The target is benzoquinone methyltransferase from Actinomycetes.

Target sequence: MADASSFTGYDGRFDTIVDSTLFHSMPVESREGYLQSIVRAAAPGASYFVLVFDRAAIPEGPINAVTEDELRAAVSKYWIIDEIKPARLYARFPAGFAGMPALLDIREEPNGLQSIGGWLLSAHLG

Starting minibinder sequence: MPPPEEERVEREGEEALARLLEEQRENFEQFAVYRRLRRAGVILIRGRDPVTGVYIYLFLVRRRR

The predicted pose of the binder on its target:
Amino acid sequence: MADASSFTGYDGRFDTIVDSTLFHSMPVESREGYLQSIVRAAAPGASYFVLVFDRAAIPEGPINAVTEDELRAAVSKYWIIDEIKPARLYARFPAGFAGMPALLDIREEPNGLQSIGGWLLSAHLG
Amino acid sequence: MPPPEEERVEREGEEALARLLEEQRENFEQFAVYRRLRRAGVILIRGRDPVTGVYIYLFLVRRRR
């Protein structure tokens, strides 16, 4: 399994990169290596999209959720940010899972899904 | 016989993409990225949630030729 924070071998291959909840699942110190890896893999003019938990919704624990400012600061070093906006991130969270961090902004949704507050970021290479 | 691990990983990737398109449709339709994720040649790099151990994915859409 390639480490998302330090992969190579895909130089210039992708016109679209979508991060669905991976950004907050790595150590904070790994974010720079991850962003460098995906920029290297990106074609000119590529788009980058992120779905990431909001720090306000998950304030503690090993999940490294972000504020808008943290997200902007990390991503803008490598990408031209088009938009960051609040959004609901949808999933089925395991009931009674030991070790689950406090979820301060969870809602019930149709079809058995739940949602939690997060950010949608869109960006591109110049 | 082919290794079950390779077949399982390929199936897991297809399921992850299908789940993404189903669950996050509203979010991705706002960015017009939904159609891009349906293109052939989507590549996945797998990460692991440090709390739950559930696999999570980076989705890489190959440029058109």

All structures and binding effects here are computed estimates that await experimental confirmation.

The first variant is I45V/L58W. Binder I45, on strand 2, touches target A2, A4 and F7, while binder L58, on strand 3, rests against target I17, D19, L22 and Y34. Next to the starting design, this variant is predicted to bind worse, so the start remains the current lead. V45 makes no lasting contact, and W58 keeps target L22 but trades its other partners for A4 and F7. Valine may be too short, or tryptophan too bulky for the leucine site.

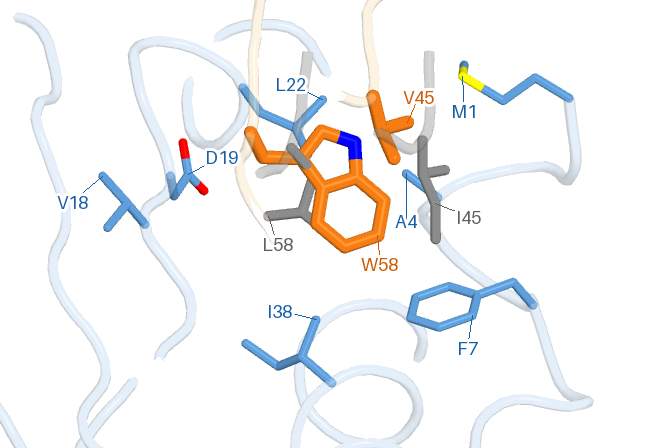
L58W and I45V, with old side chains in gray, new ones in orange and target residues, including A4, F7 and L22, in blue. Each close-up shows one of several predicted models, with close polar atoms joined by dashes; the text counts only contacts that most of the models share.

F28D/F31E replaces two binder aromatics: F28 on helix 1, which touches target V18 and L51, and F31 in the following loop, which touches target F49, L120 and S122. Flagging F28D/F31E as probably far looser than the current lead in the model. The variant cannot be placed reliably on the target, plausibly because carboxylates are costly to bury against this largely hydrophobic surface.

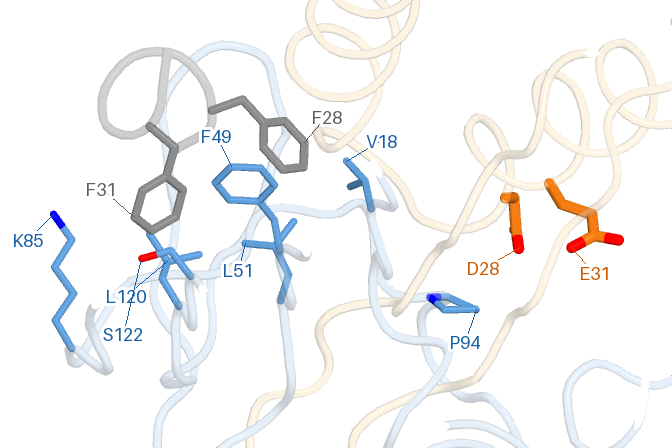
F31E and F28D laid onto the earlier design's pose, near target V18, F49, L51 and L120.

V33M/L58A lengthens binder V33, a loop residue against target F49, and trims L58 from its site at target I17, D19, L22 and Y34. On evaluation, the pair hurts predicted binding. M33 still meets F49, whereas A58 retains only D19 and L22. Lost hydrophobic packing at position 58 is a likely cause, though the substitutions are not tested separately.

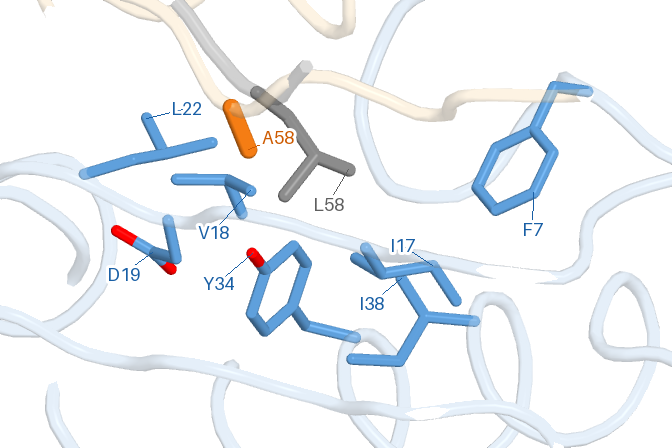
L58A among target I17, D19, L22 and Y34.

L17I/I56H changes binder L17, on helix 1 without a stable target contact, and I56, on strand 3 against target L22. Next to the current lead, this variant is predicted to bind better, and both substitutions carry forward. Binder I17 stays off the target. H56 touches target T21, L22 and S25 and hydrogen bonds to S25, while binder Y57 gains a backbone hydrogen bond with target S20. Histidine probably suits this partly polar loop by offering both a ring surface and hydrogen bonding.

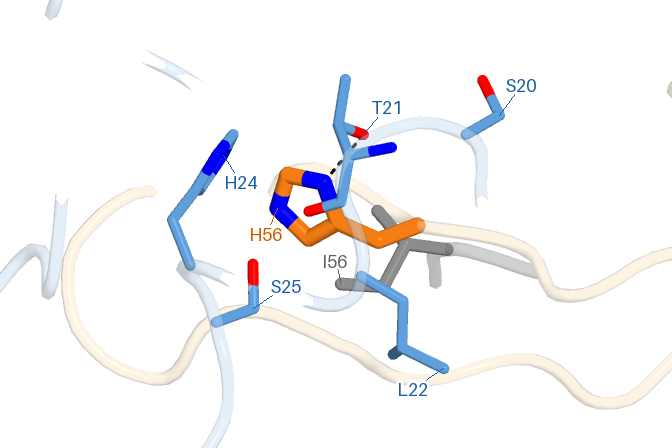
I56H beside target T21, L22 and S25.

E5R/Y57W alters binder E5, a loop residue with no regular partner, and Y57, whose backbone pairs with target S20. Flagging E5R/Y57W as probably looser than the current lead, by prediction. R5 finds no partner either, and W57 preserves the backbone bond, so the contacts leave the decline unexplained.

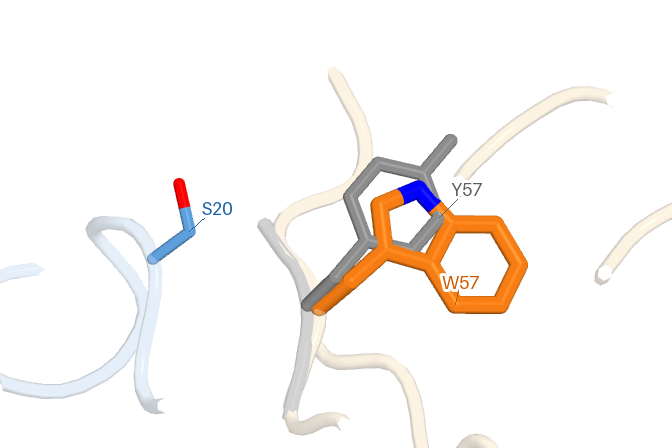
Y57W beside target S20.

In R36E/H56Y, the outgoing binder residues are R36 on helix 2, which touches and hydrogen bonds to target T16, and H56, which hydrogen bonds to target S25. Evaluation shows the pair hurting computed binding. E36 loses T16 and sits near the like charge of target D15. Y56 still covers target T21, L22 and S25, but without the hydrogen bond. Both repulsion and lost polar contacts could contribute.

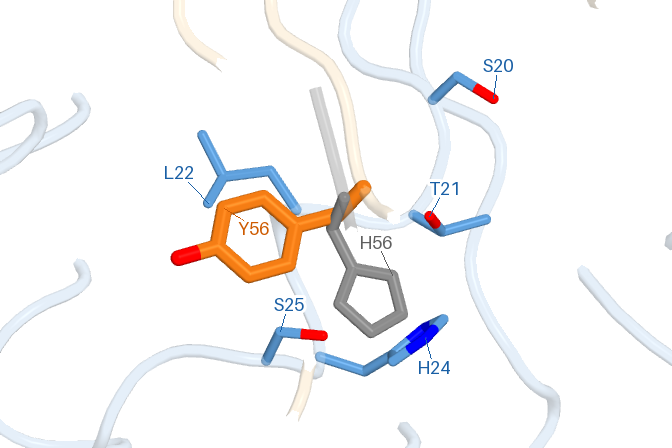
H56Y beside target T21, L22 and S25.

E14P/I43V changes binder E14, on helix 1 with no lasting target contact, and I43, on strand 2 against target F14. Compared with the current lead, the variant is expected to bind better and takes its place. P14 stays off the target, V43 keeps F14, and binder V51 regains a contact with target I63. These small differences do not clearly explain the gain, especially as proline usually disrupts helices.

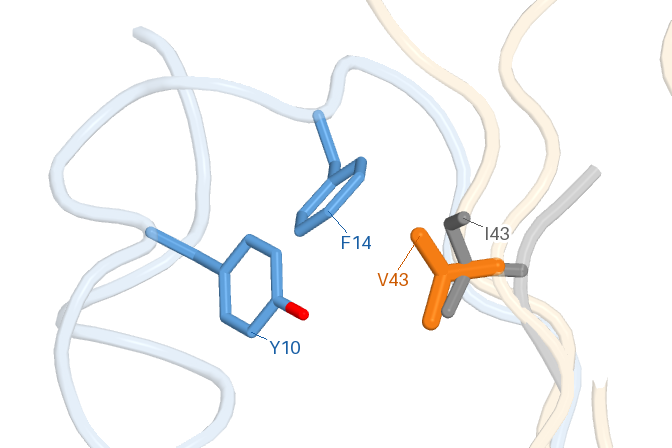
I43V near target Y10 and F14.

V54K/L60F acts on binder strand 3, where V54 touches target A91 and F93, and L60 touches target F14 and I17. The prediction flags V54K/L60F as probably looser than the current lead. K54 keeps F93 and bonds to the backbone of target R92, and F60 adds target F7 and I38. However, binder Y55 loses its backbone hydrogen bond to target T21, suggesting that the larger side chains disturb the seating of the strand.

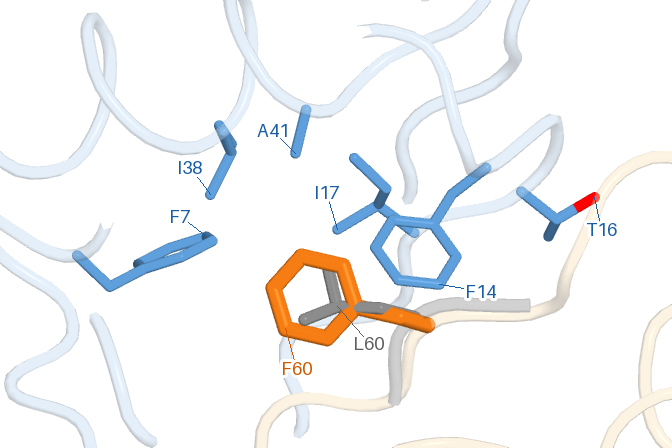
L60F among target F7, F14, I17 and I38.

R62E/R63F lies at the end of that strand. Binder R62 touches target F14 near the like charge of R13, while binder R63 pairs backbones with R13 and touches target D15. When evaluated, the pair hurts predicted binding severely. E62 forms a salt bridge with R13, but F63 exchanges the R13 backbone pairing for a bond to D15, and binder R39 loses its salt bridge with D15. Disrupting this network may outweigh the improved charge match.

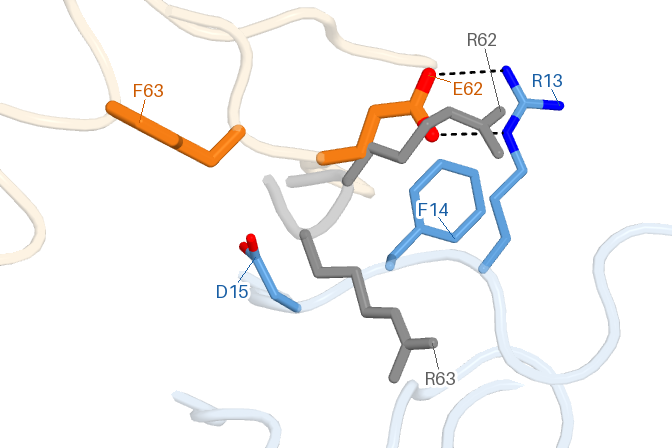
R63F and R62E near target R13, F14 and D15, with the old binder laid onto the new pose.

L20Y/L58F enlarges binder L20, which grazes target S20 from helix 1, and L58, now against target D19, L22 and Y34. Next to the current lead, this variant is predicted to bind far worse. Y20 hydrogen bonds to S20, and F58 additionally reaches target A4, F7, I17 and I38. Yet binder Q24 and F28 lose target L51, and binder V33 loses target V18. The added bulk may lever other parts of the interface apart.

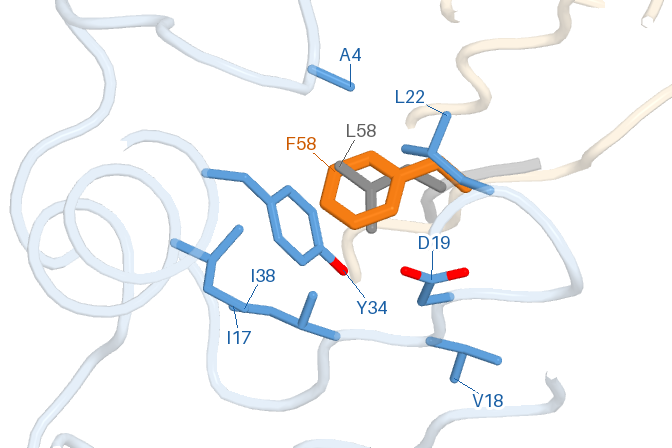
L58F among target I17, D19, L22, Y34 and I38.

F59L/V61I is a hydrophobic exchange on binder strand 3. F59 touches target V18 and pairs with its backbone, while V61 touches target T16 and pairs with the D15 and T16 backbone. Flagging F59L/V61I as probably indistinguishable in modelled binding from the current lead, which is retained. L59 gives up the packing against V18, but both residues keep their backbone bonds, which may matter more here than exact side-chain shape.

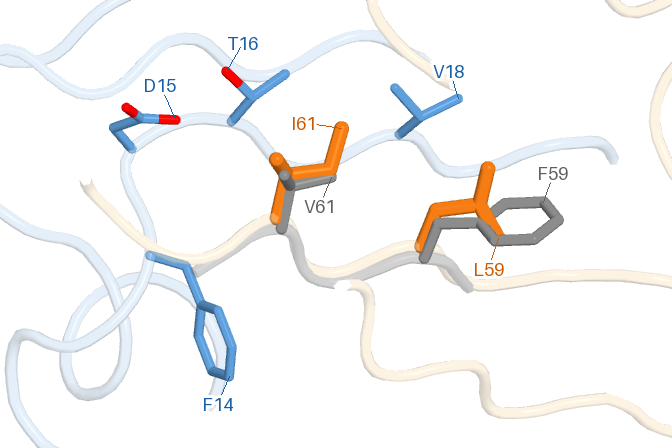
V61I and F59L along target D15, T16 and V18.

E5P/Q24E changes binder E5, now brushing target D3, and Q24 on helix 1, which touches target L51 and Y90 and bonds to the Y90 backbone. On evaluation, the pair hurts predicted binding. P5 has no persistent contact, and E24 only skims Y90. Binder N27 moves its hydrogen bond from the backbone of target R88 to that of Y90. A negative charge may be unwelcome beside this hydrophobic patch.

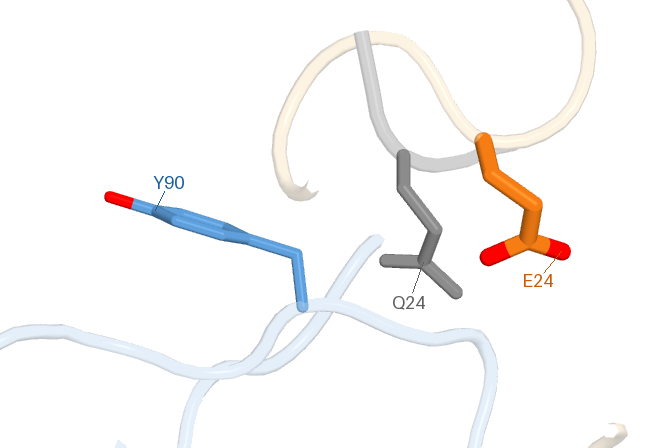
Q24E near target Y90, with the old binder laid onto the new pose.

Q30L/Y55E replaces binder Q30, which hydrogen bonds to target K85 from helix 1, and Y55 on strand 3, whose backbone bonds to target T21. Relative to the current lead, the variant is computed to bind worse. E55 keeps the backbone bond, but L30 disengages from the target. Losing the polar contact at position 30 is one plausible cause.

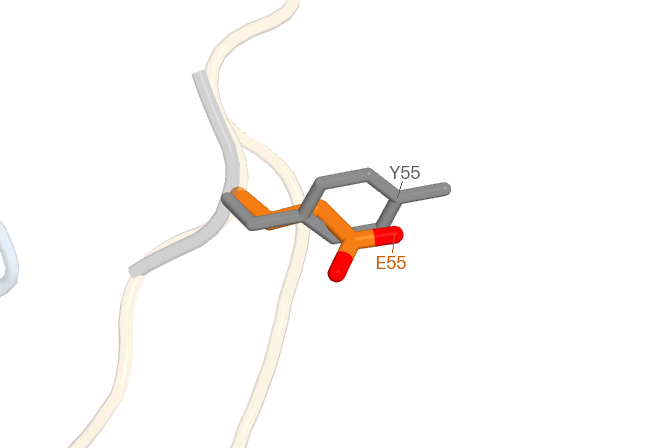
Y55E, with no target residue close enough to be drawn.

Q24M/V51A again replaces binder Q24 at target L51 and Y90, and shortens binder V51, a loop residue against target P62 and I63. The model flags Q24M/V51A as probably tighter than the current lead, and both substitutions are kept. The pose shifts: M24 has no stable contact, and A51 just brushes target A98 and G99. Binder E26 now meets target L113, and binder N27 bonds to the target Y90 backbone. Reseating may underlie the gain, but the N27 switch also accompanies E5P/Q24E and cannot explain it alone.

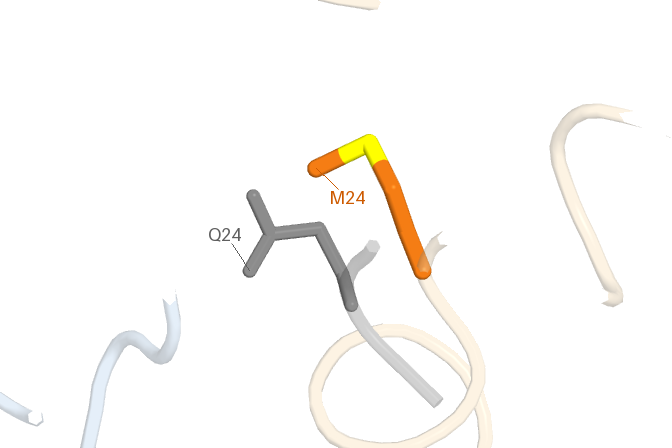
Q24M, with the old binder laid onto the new pose and no target residue close enough to be drawn.

R36F/Y55R replaces binder R36, which touches and hydrogen bonds to target T16, and Y55, bonded through its backbone to target T21. Evaluation finds that the pair hurts predicted binding. R55 preserves its bond, while F36 makes no lasting contact. As with R36E, losing T16 may be responsible, although a cost of replacing Y55 cannot be excluded.

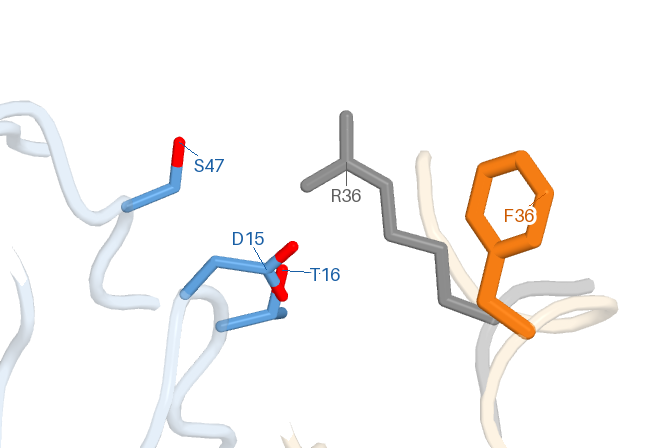
R36F near target D15, T16 and S47.

Q30M/R63K changes binder Q30, now bonded to the backbone of target R88, and R63, which bonds to the target G12 and R13 backbone and touches D15. Next to the current lead, this variant is predicted to bind far worse. M30 only grazes target F49 and L120, K63 loses the G12 bond, and binder F31 loses target V18, S20 and F49. The missing hydrogen bonds may have helped keep that ring seated.

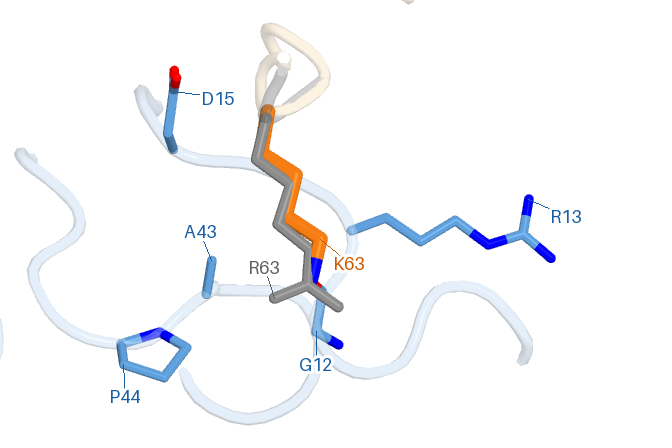
R63K near target G12, R13 and D15.

Q30W/F31L replaces binder Q30, with its bond to target R88, and F31, which nestles among target V18, S20, F49, V50, L51 and L120. Flagging Q30W/F31L as probably far looser than the current lead in the prediction. Neither new residue holds a contact with the target. Leucine may fail to fill the phenylalanine site, or tryptophan may obstruct its approach.

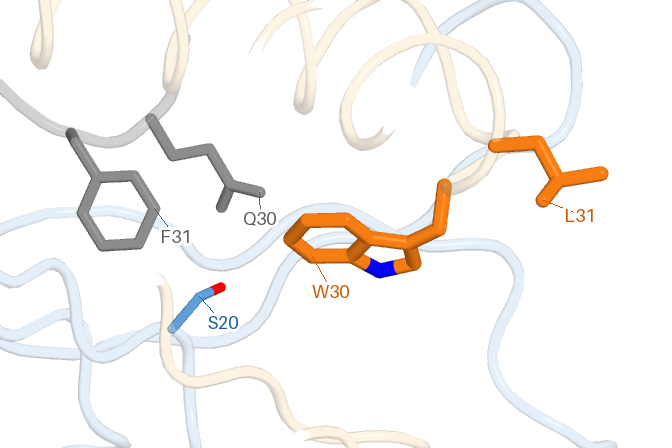
F31L and Q30W near target S20, with the old binder laid onto the new pose.

The best design overall carries E14P/L17I/Q24M/I43V/V51A/I56H. It is predicted to bind far better than the start, and its interface is modelled with confidence.

Final sequence: MPPPEEERVEREGPEAIARLLEEMRENFEQFAVYRRLRRAGVVLIRGRDPATGVYHYLFLVRRRR

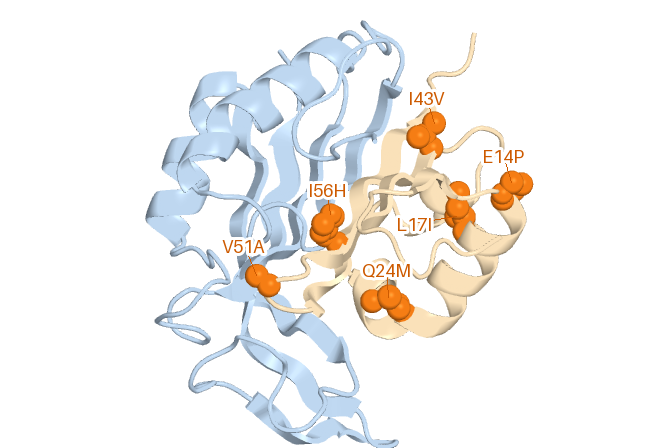
The final complex, with the target in pale blue, the binder in pale orange and side chains that differ from the start as orange spheres.

The predictions favor a binder that lays strand 3 along the target, with backbone hydrogen bonds from binder positions 55, 57, 59, 61 and 63 to the stretch from target R13 to T21. Because substitutions come in pairs, individual side-chain preferences are inferences. Histidine suits binder position 56 beside target S25, and leucine suits 58 and 60, while 59 and 61 tolerate conservative hydrophobic changes. Valine suffices at 43 against target F14.

The models also favor binder F31 in the hydrophobic patch around target F49, L51 and L120, supported by the amides of binder N27 and Q30 bonding to the target backbone. Arginines at binder positions 36, 39 and 63 serve the region around target D15 and T16. Methionine at 24 with alanine at 51 is favored despite little direct contact.

The predictions argue against acidic residues at binder positions 24, 28, 31 and 36, aromatics at 58 or 60, alanine at 58, and replacing Q30, F31 or R63. Extra local contacts appear to be a poor trade when they cost backbone pairing or packing elsewhere.